Interviewer: What is the starting design, and how does it sit on its target?
The target, an L,D-transpeptidase from Synechococcales or possibly one domain of it: MSAPDAHASTQTSAGSQLVDTKQGVAVATPASDEAPGGRELVLDRRQRRLLVLENGQEIRRFPVAVGMPGWETPVGRFEVMELRTNPVWQHPANGRLIPPGPANPLGSRWIGFYRDCKGRRGFNGQEHLVVQGCVTAGFHGTPNRASVGQAVSHGCVRLYDEHVQALYNLVQLGTPVTVLP
The starting antibody Fv: VH: EVQLLESGGGVVQPGGSLRLSCAASGFTFSDVEMNWVRQAPGRGLEWVSAINSVRGLTYYADSVKGRFTISRDNSKNTLYLQMNSLRAEDTAVYYCAKNGDEDDEDYSLSSMAYWGQGTLVTVSS VL: DIVMTQSPLSLPVTPGEPASISCRSSQSLGGEEIHVEADWYLQKPGQSPQLLIYLTENRASGVPDRFSGSGSGTDFTLKISRVEAEDVGVYYCMQNMVIPLTFGQGTRLEIK

Computed backbone of the complex, before any changes:
Amino acid sequence: MSAPDAHASTQTSAGSQLVDTKQGVAVATPASDEAPGGRELVLDRRQRRLLVLENGQEIRRFPVAVGMPGWETPVGRFEVMELRTNPVWQHPANGRLIPPGPANPLGSRWIGFYRDCKGRRGFNGQEHLVVQGCVTAGFHGTPNRASVGQAVSHGCVRLYDEHVQALYNLVQLGTPVTVLP
Amino acid sequence: EVQLLESGGGVVQPGGSLRLSCAASGFTFSDVEMNWVRQAPGRGLEWVSAINSVRGLTYYADSVKGRFTISRDNSKNTLYLQMNSLRAEDTAVYYCAKNGDEDDEDYSLSSMAYWGQGTLVTVSS
Amino acid sequence: DIVMTQSPLSLPVTPGEPASISCRSSQSLGGEEIHVEADWYLQKPGQSPQLLIYLTENRASGVPDRFSGSGSGTDFTLKISRVEAEDVGVYYCMQNMVIPLTFGQGTRLEIK
């Protein structure tokens, strides 16, 4: 199961529950004075690898799934703007809620870093969808271990669930996130 | 086709220096992490150093920190290992290795998918 | 540092029989357990190492399907369903999640 909110037509998490932004502008939380002391995340989409740097030095690395062609994970400089443990996932097409647990496509953690509320349409690999809320992207777990290391999502970044738990403990709101081209 | 060719090995006395080179072709050299891995005669593999594509960060095994310097020249598609203050325990075949990237067919990203033939460094008095 | 410990270190096998090699990761100085993934490399006699398995379970391009990897967390296994003469060599597990990158000691597979 792909993260449906990773593309413009659907939300990857309960992020649709957080739409409180101006249309047509990617919403970023201003940089926080409370950011970790020089800790930042760098996503290398080409190597499908997330680096955790502290004071310019790598302290951890994780294999990741990234957005597939046509649904690339957004490139640029962002910051962690949302943190959730044991998230509820909302299916973008029918609104059904999947509670935390082994069937939840987000796994045990959500770390959001991108939100664009222009109402842009998305593509799910089969059809174009009308998107009424914000498009979001984030780091999250997955019940589908085979997807890690591949470009198969709709823009979100998937980690093994045990890895996203480790990552969650390494970041805070305002942690810089750089997604490389 | 990815190709890696090491050179610059030879015999050197303890305390001496050598510079190894790895000529690379068949991929976008600046976009990938490159590694040096060594193998002492009759022994197993030991990772020595890496230079990544993220801000050109460099990493070293503790056994070589302060003595070895990894670098690359993207205009020449060449990886280097400057080895100073050589010791007998540095005697080994030195391989350069390329991590996989999205341009590779097998998607073996983060893993050393391609290896050169190696170059022998012998440190003896 | 993460230590990768292989077992067995020597593995004589009759052709056509299965083979299994295990690899465990641990912290060299006792710290919190860190879960890694395993790569497996084969070095045939007189050759450079070649990647067999990455991210614990994935075969590299051109690797026969008689090779399989499994495991999670800190325990990893490479299996060969039916050993062939061309499989002779030294097998190394490796982790690339924590700097420094570390290999296991190697398992020498020989035909008996």

Designer: All structures and binding verdicts here come from computation, not measurement. Numbering is sequential along each chain; H: and L: mark the antibody's heavy and light chains, and unprefixed residues are the target's.

The site is rich in arginine. H:Asp31 and H:Asp103 form salt bridges with Arg46, H:Glu33 with Arg49 and Arg61, and L:Glu37 with Arg145. H:Arg55 pairs with Glu40. H:Val54 covers Val42 and Leu51, while L:Leu55 and L:Met97 rest against Pro63.

Interviewer: What does the first step, H:p.Arg55Asn/H:p.Asn99Leu/H:p.Ser110Arg/L:p.Asn96Ser, do?

Designer: It is predicted to be strongly deleterious, and the antibody cannot be placed reliably. Asparagine cannot keep the Glu40 salt bridge, and H:Arg110 would bring positive charge near Arg49. Either could matter, but the edits cannot be separated.

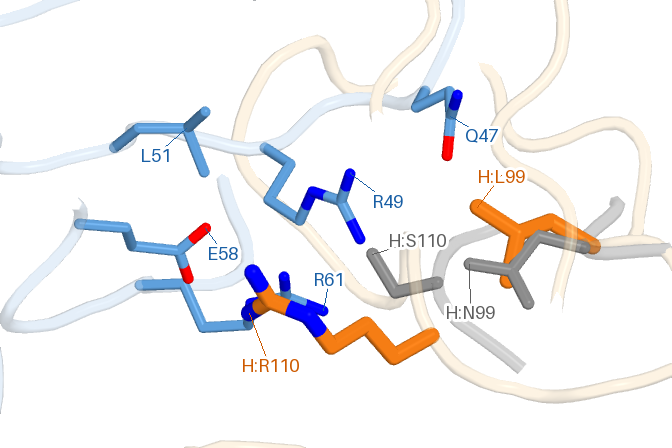
H:p.Ser110Arg and H:p.Asn99Leu laid onto the earlier pose near Gln47, Arg49 and Arg61, with old side chains gray, new ones orange and target residues blue. Only one of the repeated predictions is pictured each time, with dashes for its possible hydrogen bonds; the description keeps to bonds found in a majority of the models.

Interviewer: And H:p.Glu102Tyr?

Designer: This is expected to hurt badly, again leaving the pose uncertain. The glutamate in CDR-H3 lies against Arg46, their backbones hydrogen-bonded. A bulky ring may not fit there.

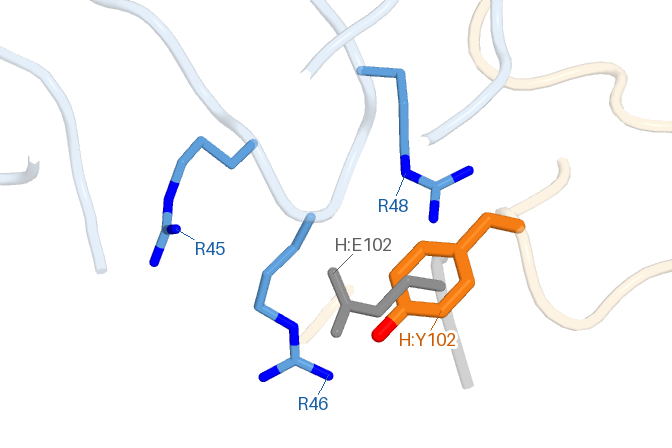
H:p.Glu102Tyr beside Arg45, Arg46 and Arg48.

Interviewer: What about H:p.Ser110Tyr?

Designer: It is predicted to boost binding and becomes the working design. Serine only grazes Gln47 and Arg49. Tyrosine lies against Arg48, Arg49, Pro63 and Gly149 and hydrogen-bonds to the Arg48 backbone. It seems to fill unused space, outweighing the loss of H:Val54's contact with Val42.

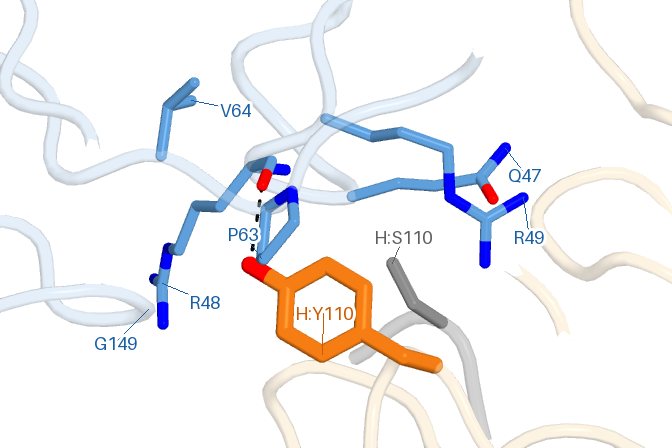
H:p.Ser110Tyr among Arg48, Arg49, Pro63 and Gly149.

Interviewer: How does L:p.Ile99Phe fare?

Designer: The variant is predicted to bind far more weakly, with no dependable pose. This CDR-L3 isoleucine merely brushes Glu58 and Arg61, so its contacts explain little. The ring may crowd the loop.

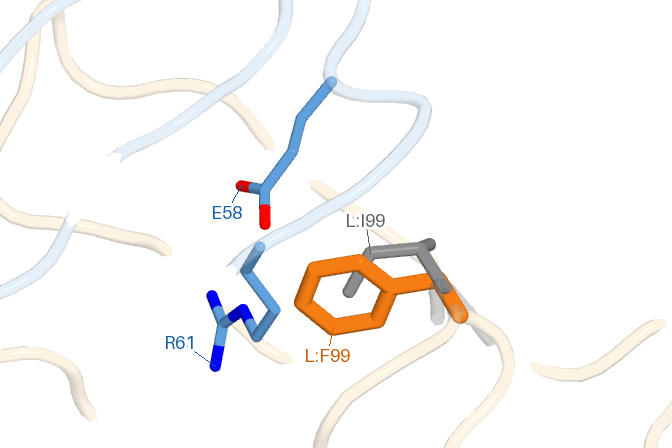
L:p.Ile99Phe near Glu58 and Arg61.

Interviewer: And L:p.Asn96Asp/L:p.Ile99Ser?

Designer: The pair is predicted to be neutral and is not kept. The aspartate only skims Arg49 and Arg61, the serine skims Glu58, and H:Leu109 loses Gln47. L:99 apparently accepts a smaller side chain more readily than a larger one.

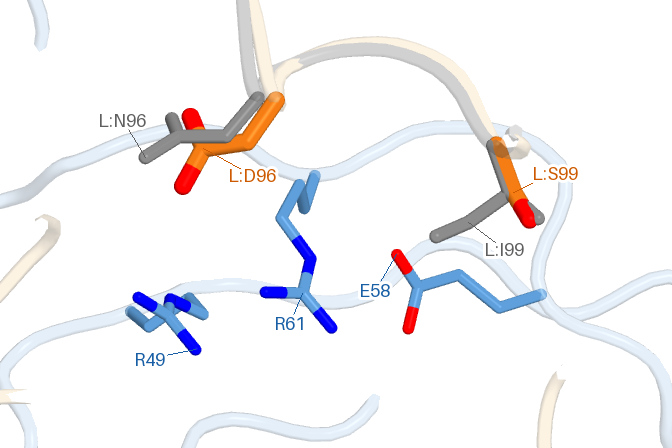
L:p.Ile99Ser and L:p.Asn96Asp near Arg49, Glu58 and Arg61.

Interviewer: What happens with L:p.Leu101Phe?

Designer: It is expected to help, so it joins the working design. Leucine makes no consistent contact, whereas phenylalanine reaches Arg61, and H:Arg55 gains contact with Leu53. An aromatic face suits arginine's flat, charged tip, which may explain the gain.

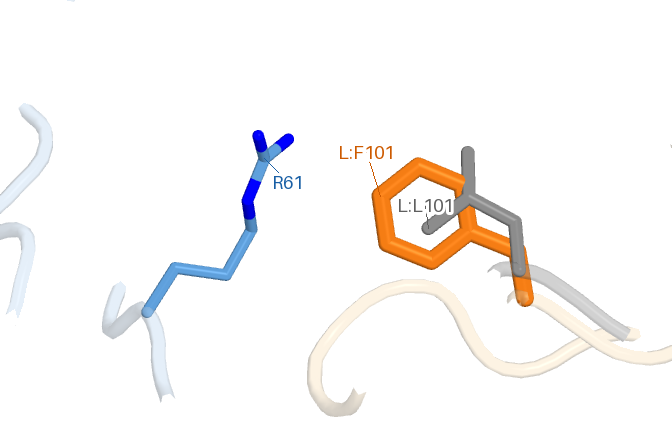
L:p.Leu101Phe beside Arg61.

Interviewer: And H:p.Asn52Trp?

Designer: The edit is predicted to diminish binding sharply. Asparagine in CDR-H2 lightly touches Arg49, Leu51 and Arg61. Tryptophan settles against Leu51, but H:Val54 loses that residue and H:Arg55 loses Leu53. The large ring probably displaces its neighbours.

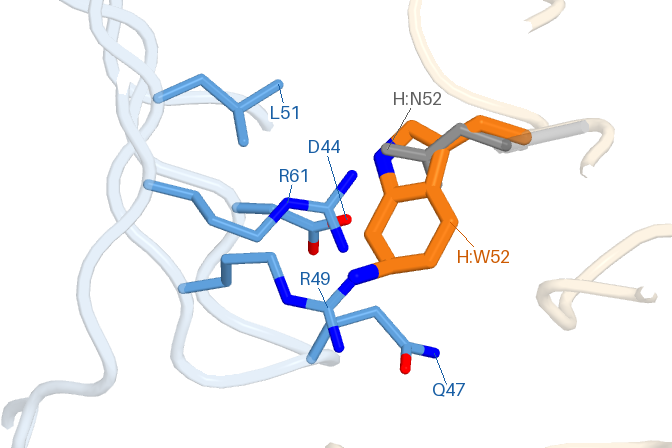
H:p.Asn52Trp near Arg49, Leu51 and Arg61.

Interviewer: What of H:p.Asn52Tyr/H:p.Leu109Tyr/H:p.Tyr110Trp/L:p.Met97Gln?

Designer: Together they are predicted to be deleterious. H:Tyr52 adds a hydrogen bond to Asp44, and H:Tyr109 adds bonds to Arg48 and Gly149. However, H:Trp110 lacks the tyrosine's bonds to the Arg48 and Val64 backbones, and L:Gln97 gives up methionine's contact with Pro63. The new bonds seem not to repay those losses, though no single edit can be blamed.

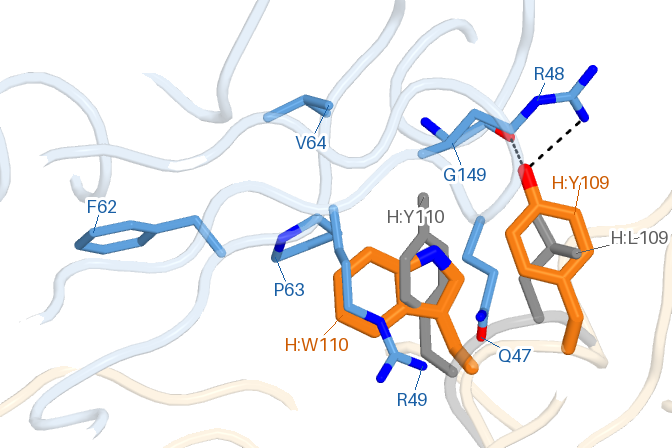
H:p.Tyr110Trp and H:p.Leu109Tyr around Arg48, Pro63, Val64 and Gly149.

Interviewer: How about L:p.Leu55Ile?

Designer: It is expected to hurt. Isoleucine in CDR-L2 keeps Pro63 and adds Tyr160. Elsewhere, new hydrogen bonds reach Glu58 and His163, and H:Leu57 replaces H:Arg55 against Leu53. These contacts do not explain the decline.

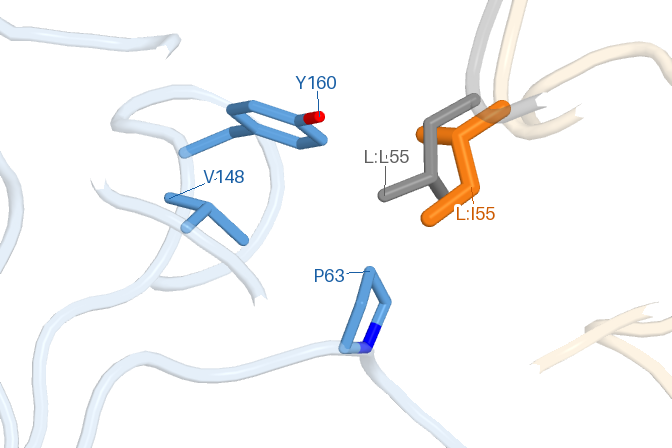
L:p.Leu55Ile beside Pro63 and Tyr160.

Interviewer: And H:p.Glu102Pro/L:p.Leu29Ile?

Designer: This variant is predicted to bind more tightly, and both edits carry forward. The glutamate, by now paired with Arg48, gives way to a proline nestled against Arg46 and Arg48. H:Asp101 and H:Asp103 gain salt bridges to Arg46, and L:Glu57 gains one to Arg145. Proline may hold the loop in a useful shape. L:29 makes no lasting contact either way, but its contribution cannot be excluded.

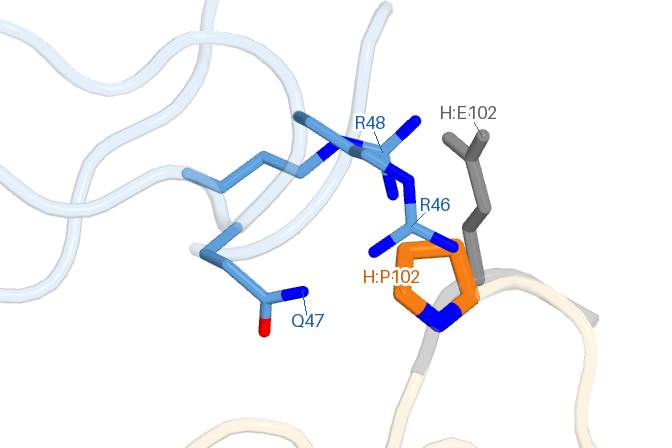
H:p.Glu102Pro beside Arg46, Gln47 and Arg48.

Interviewer: What does H:p.Leu57Ile/H:p.Tyr110Leu/L:p.Asn96Gln/L:p.Val98Pro do?

Designer: The combination is predicted to diminish binding greatly. H:Ile57 gains Leu53, but H:Leu110 loses the tyrosine's hold on Arg48 and Gly149. L:Gln96 and L:Pro98 hardly reach the target, and L:Met97 loses its backbone hydrogen bond with Arg61, perhaps because the adjacent proline reshapes the loop. Either loss could contribute.

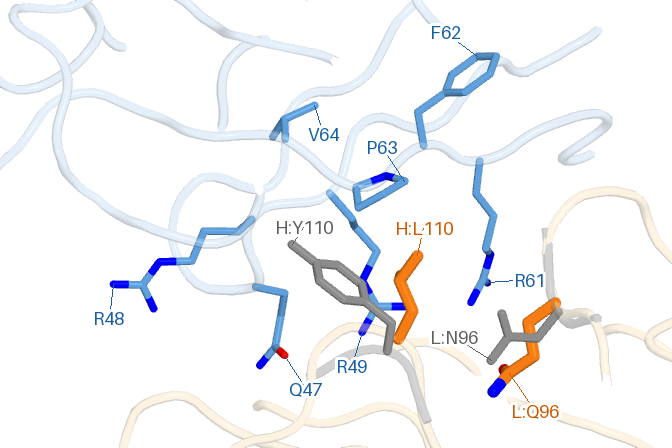
H:p.Tyr110Leu and L:p.Asn96Gln near Arg48, Arg49, Arg61 and Pro63.

Interviewer: And H:p.Asp103Glu/H:p.Ser108Ile/H:p.Ser111Gly/L:p.Asn96Asp?

Designer: This set is predicted to be beneficial and enters the working design. H:Glu103 keeps the Arg46 salt bridge, H:108 and H:111 remain without regular target contact, and L:Asp96 still just grazes Arg61. H:Pro102 actually loses Arg46, and H:Leu109 loses Arg48. The contacts leave the gain unexplained; loop shape or added negative charge might be involved.

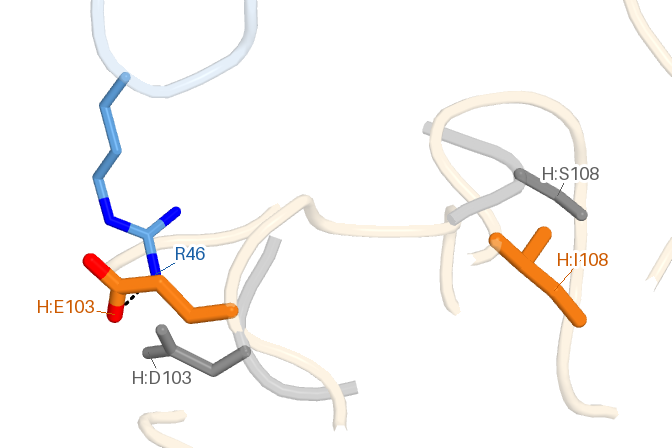
H:p.Asp103Glu and H:p.Ser108Ile, with Arg46.

Interviewer: What about H:p.Asp31Thr?

Designer: Predicted binding is essentially unchanged, so the aspartate stays. Threonine in CDR-H1 trades the Arg46 salt bridge for a hydrogen bond, keeps the packing and backbone bond there, and adds a backbone bond to Gln47. Charge seems dispensable here, perhaps because other acids already serve Arg46.

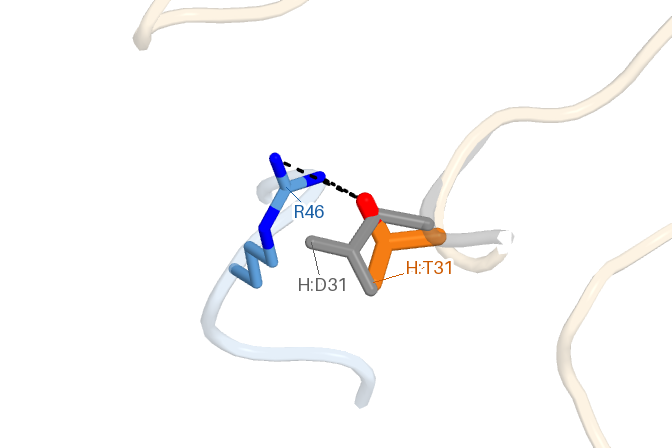
H:p.Asp31Thr beside Arg46.

Interviewer: And L:p.Val98Asp?

Designer: The variant is predicted to bind more weakly. Aspartate turns a glancing contact with Arg60 into a salt bridge, and other contacts appear, although H:Arg55 loses Leu53. The cause is unclear, but a salt bridge may not repay the cost of stripping water from its charges.

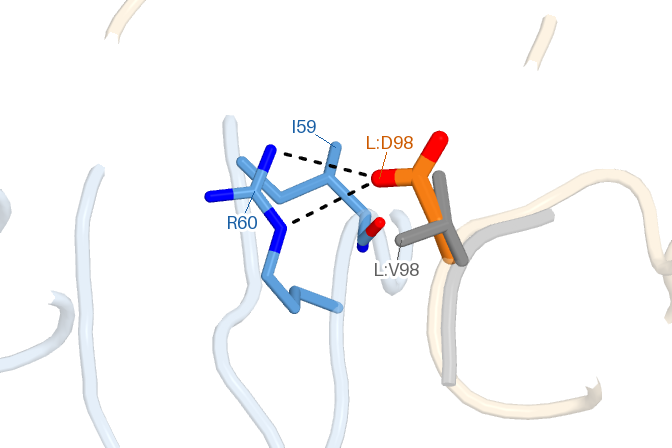
L:p.Val98Asp near Ile59 and Arg60.

Interviewer: How does H:p.Asp31Trp/H:p.Thr58His/H:p.Pro102Leu/H:p.Tyr110Leu fare?

Designer: It is expected to hurt severely. H:Trp31 touches Arg46 without the aspartate's polar bonds, H:His58 loses a faint contact with Gln57, H:Leu102 scarcely reaches Arg48, and H:Leu110 retains only Pro63. H:Asp101 also loses its salt bridge. The grip on Arg46 and Arg48 appears to loosen in several places at once.

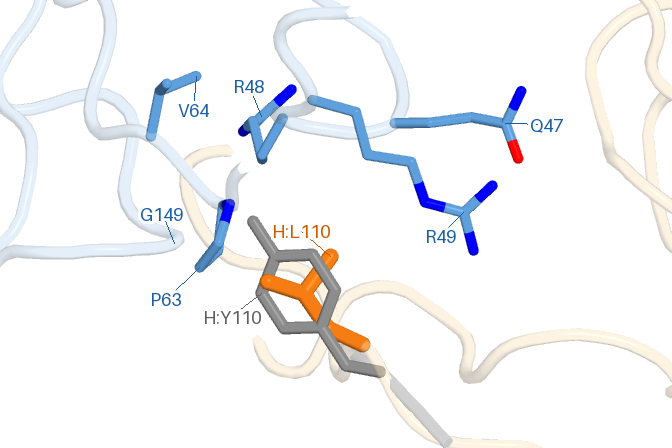
H:p.Tyr110Leu among Arg48, Arg49, Pro63 and Gly149.

Interviewer: Which design comes out best overall?

Designer: The one carrying H:p.Glu102Pro/H:p.Asp103Glu/H:p.Ser108Ile/H:p.Ser110Tyr/H:p.Ser111Gly/L:p.Leu29Ile/L:p.Asn96Asp/L:p.Leu101Phe. It is predicted to bind far more tightly than the start, with a confidently modelled interface.
Its sequence: VH: EVQLLESGGGVVQPGGSLRLSCAASGFTFSDVEMNWVRQAPGRGLEWVSAINSVRGLTYYADSVKGRFTISRDNSKNTLYLQMNSLRAEDTAVYYCAKNGDPEDEDYILYGMAYWGQGTLVTVSS VL: DIVMTQSPLSLPVTPGEPASISCRSSQSIGGEEIHVEADWYLQKPGQSPQLLIYLTENRASGVPDRFSGSGSGTDFTLKISRVEAEDVGVYYCMQDMVIPFTFGQGTRLEIK

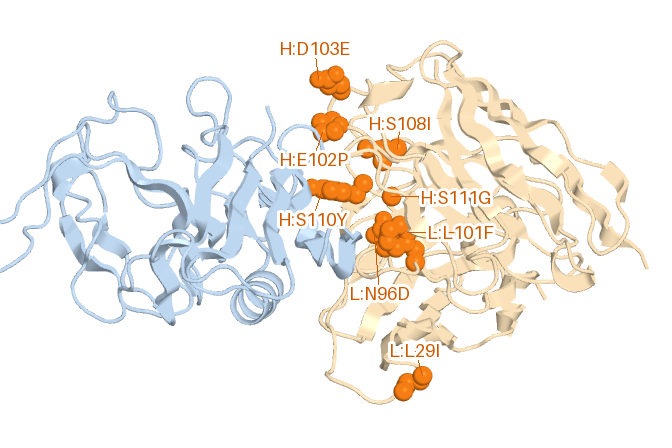
The final complex, with the target pale blue, the binder pale orange and side chains that differ from the start as orange spheres.

Interviewer: So what does this target want from a binder?

Designer: The predictions favor aromatic rings at particular spots: tyrosine at H:110, meeting Pro63, Gly149 and the Arg48 backbone, and phenylalanine at L:101, against Arg61. Each helps as a lone edit, and every variant replacing that tyrosine fares worse, though always alongside other edits.

Acids face the arginines: H:101 and H:103 at Arg46, H:33 at Arg61, and L:37 and L:57 at Arg145. H:31 accepts aspartate or threonine. The best design also has proline at H:102 against Arg48, arginine at H:55 opposite Glu40, and nonpolar side chains at H:54 for Leu51 and at L:55 and L:97 for Pro63.

The predictions disfavor large rings at H:52, H:102 and L:99, isoleucine at L:55, and aspartate at L:98. An added contact is no guarantee of a predicted gain, so check what the neighbouring residues give up for it.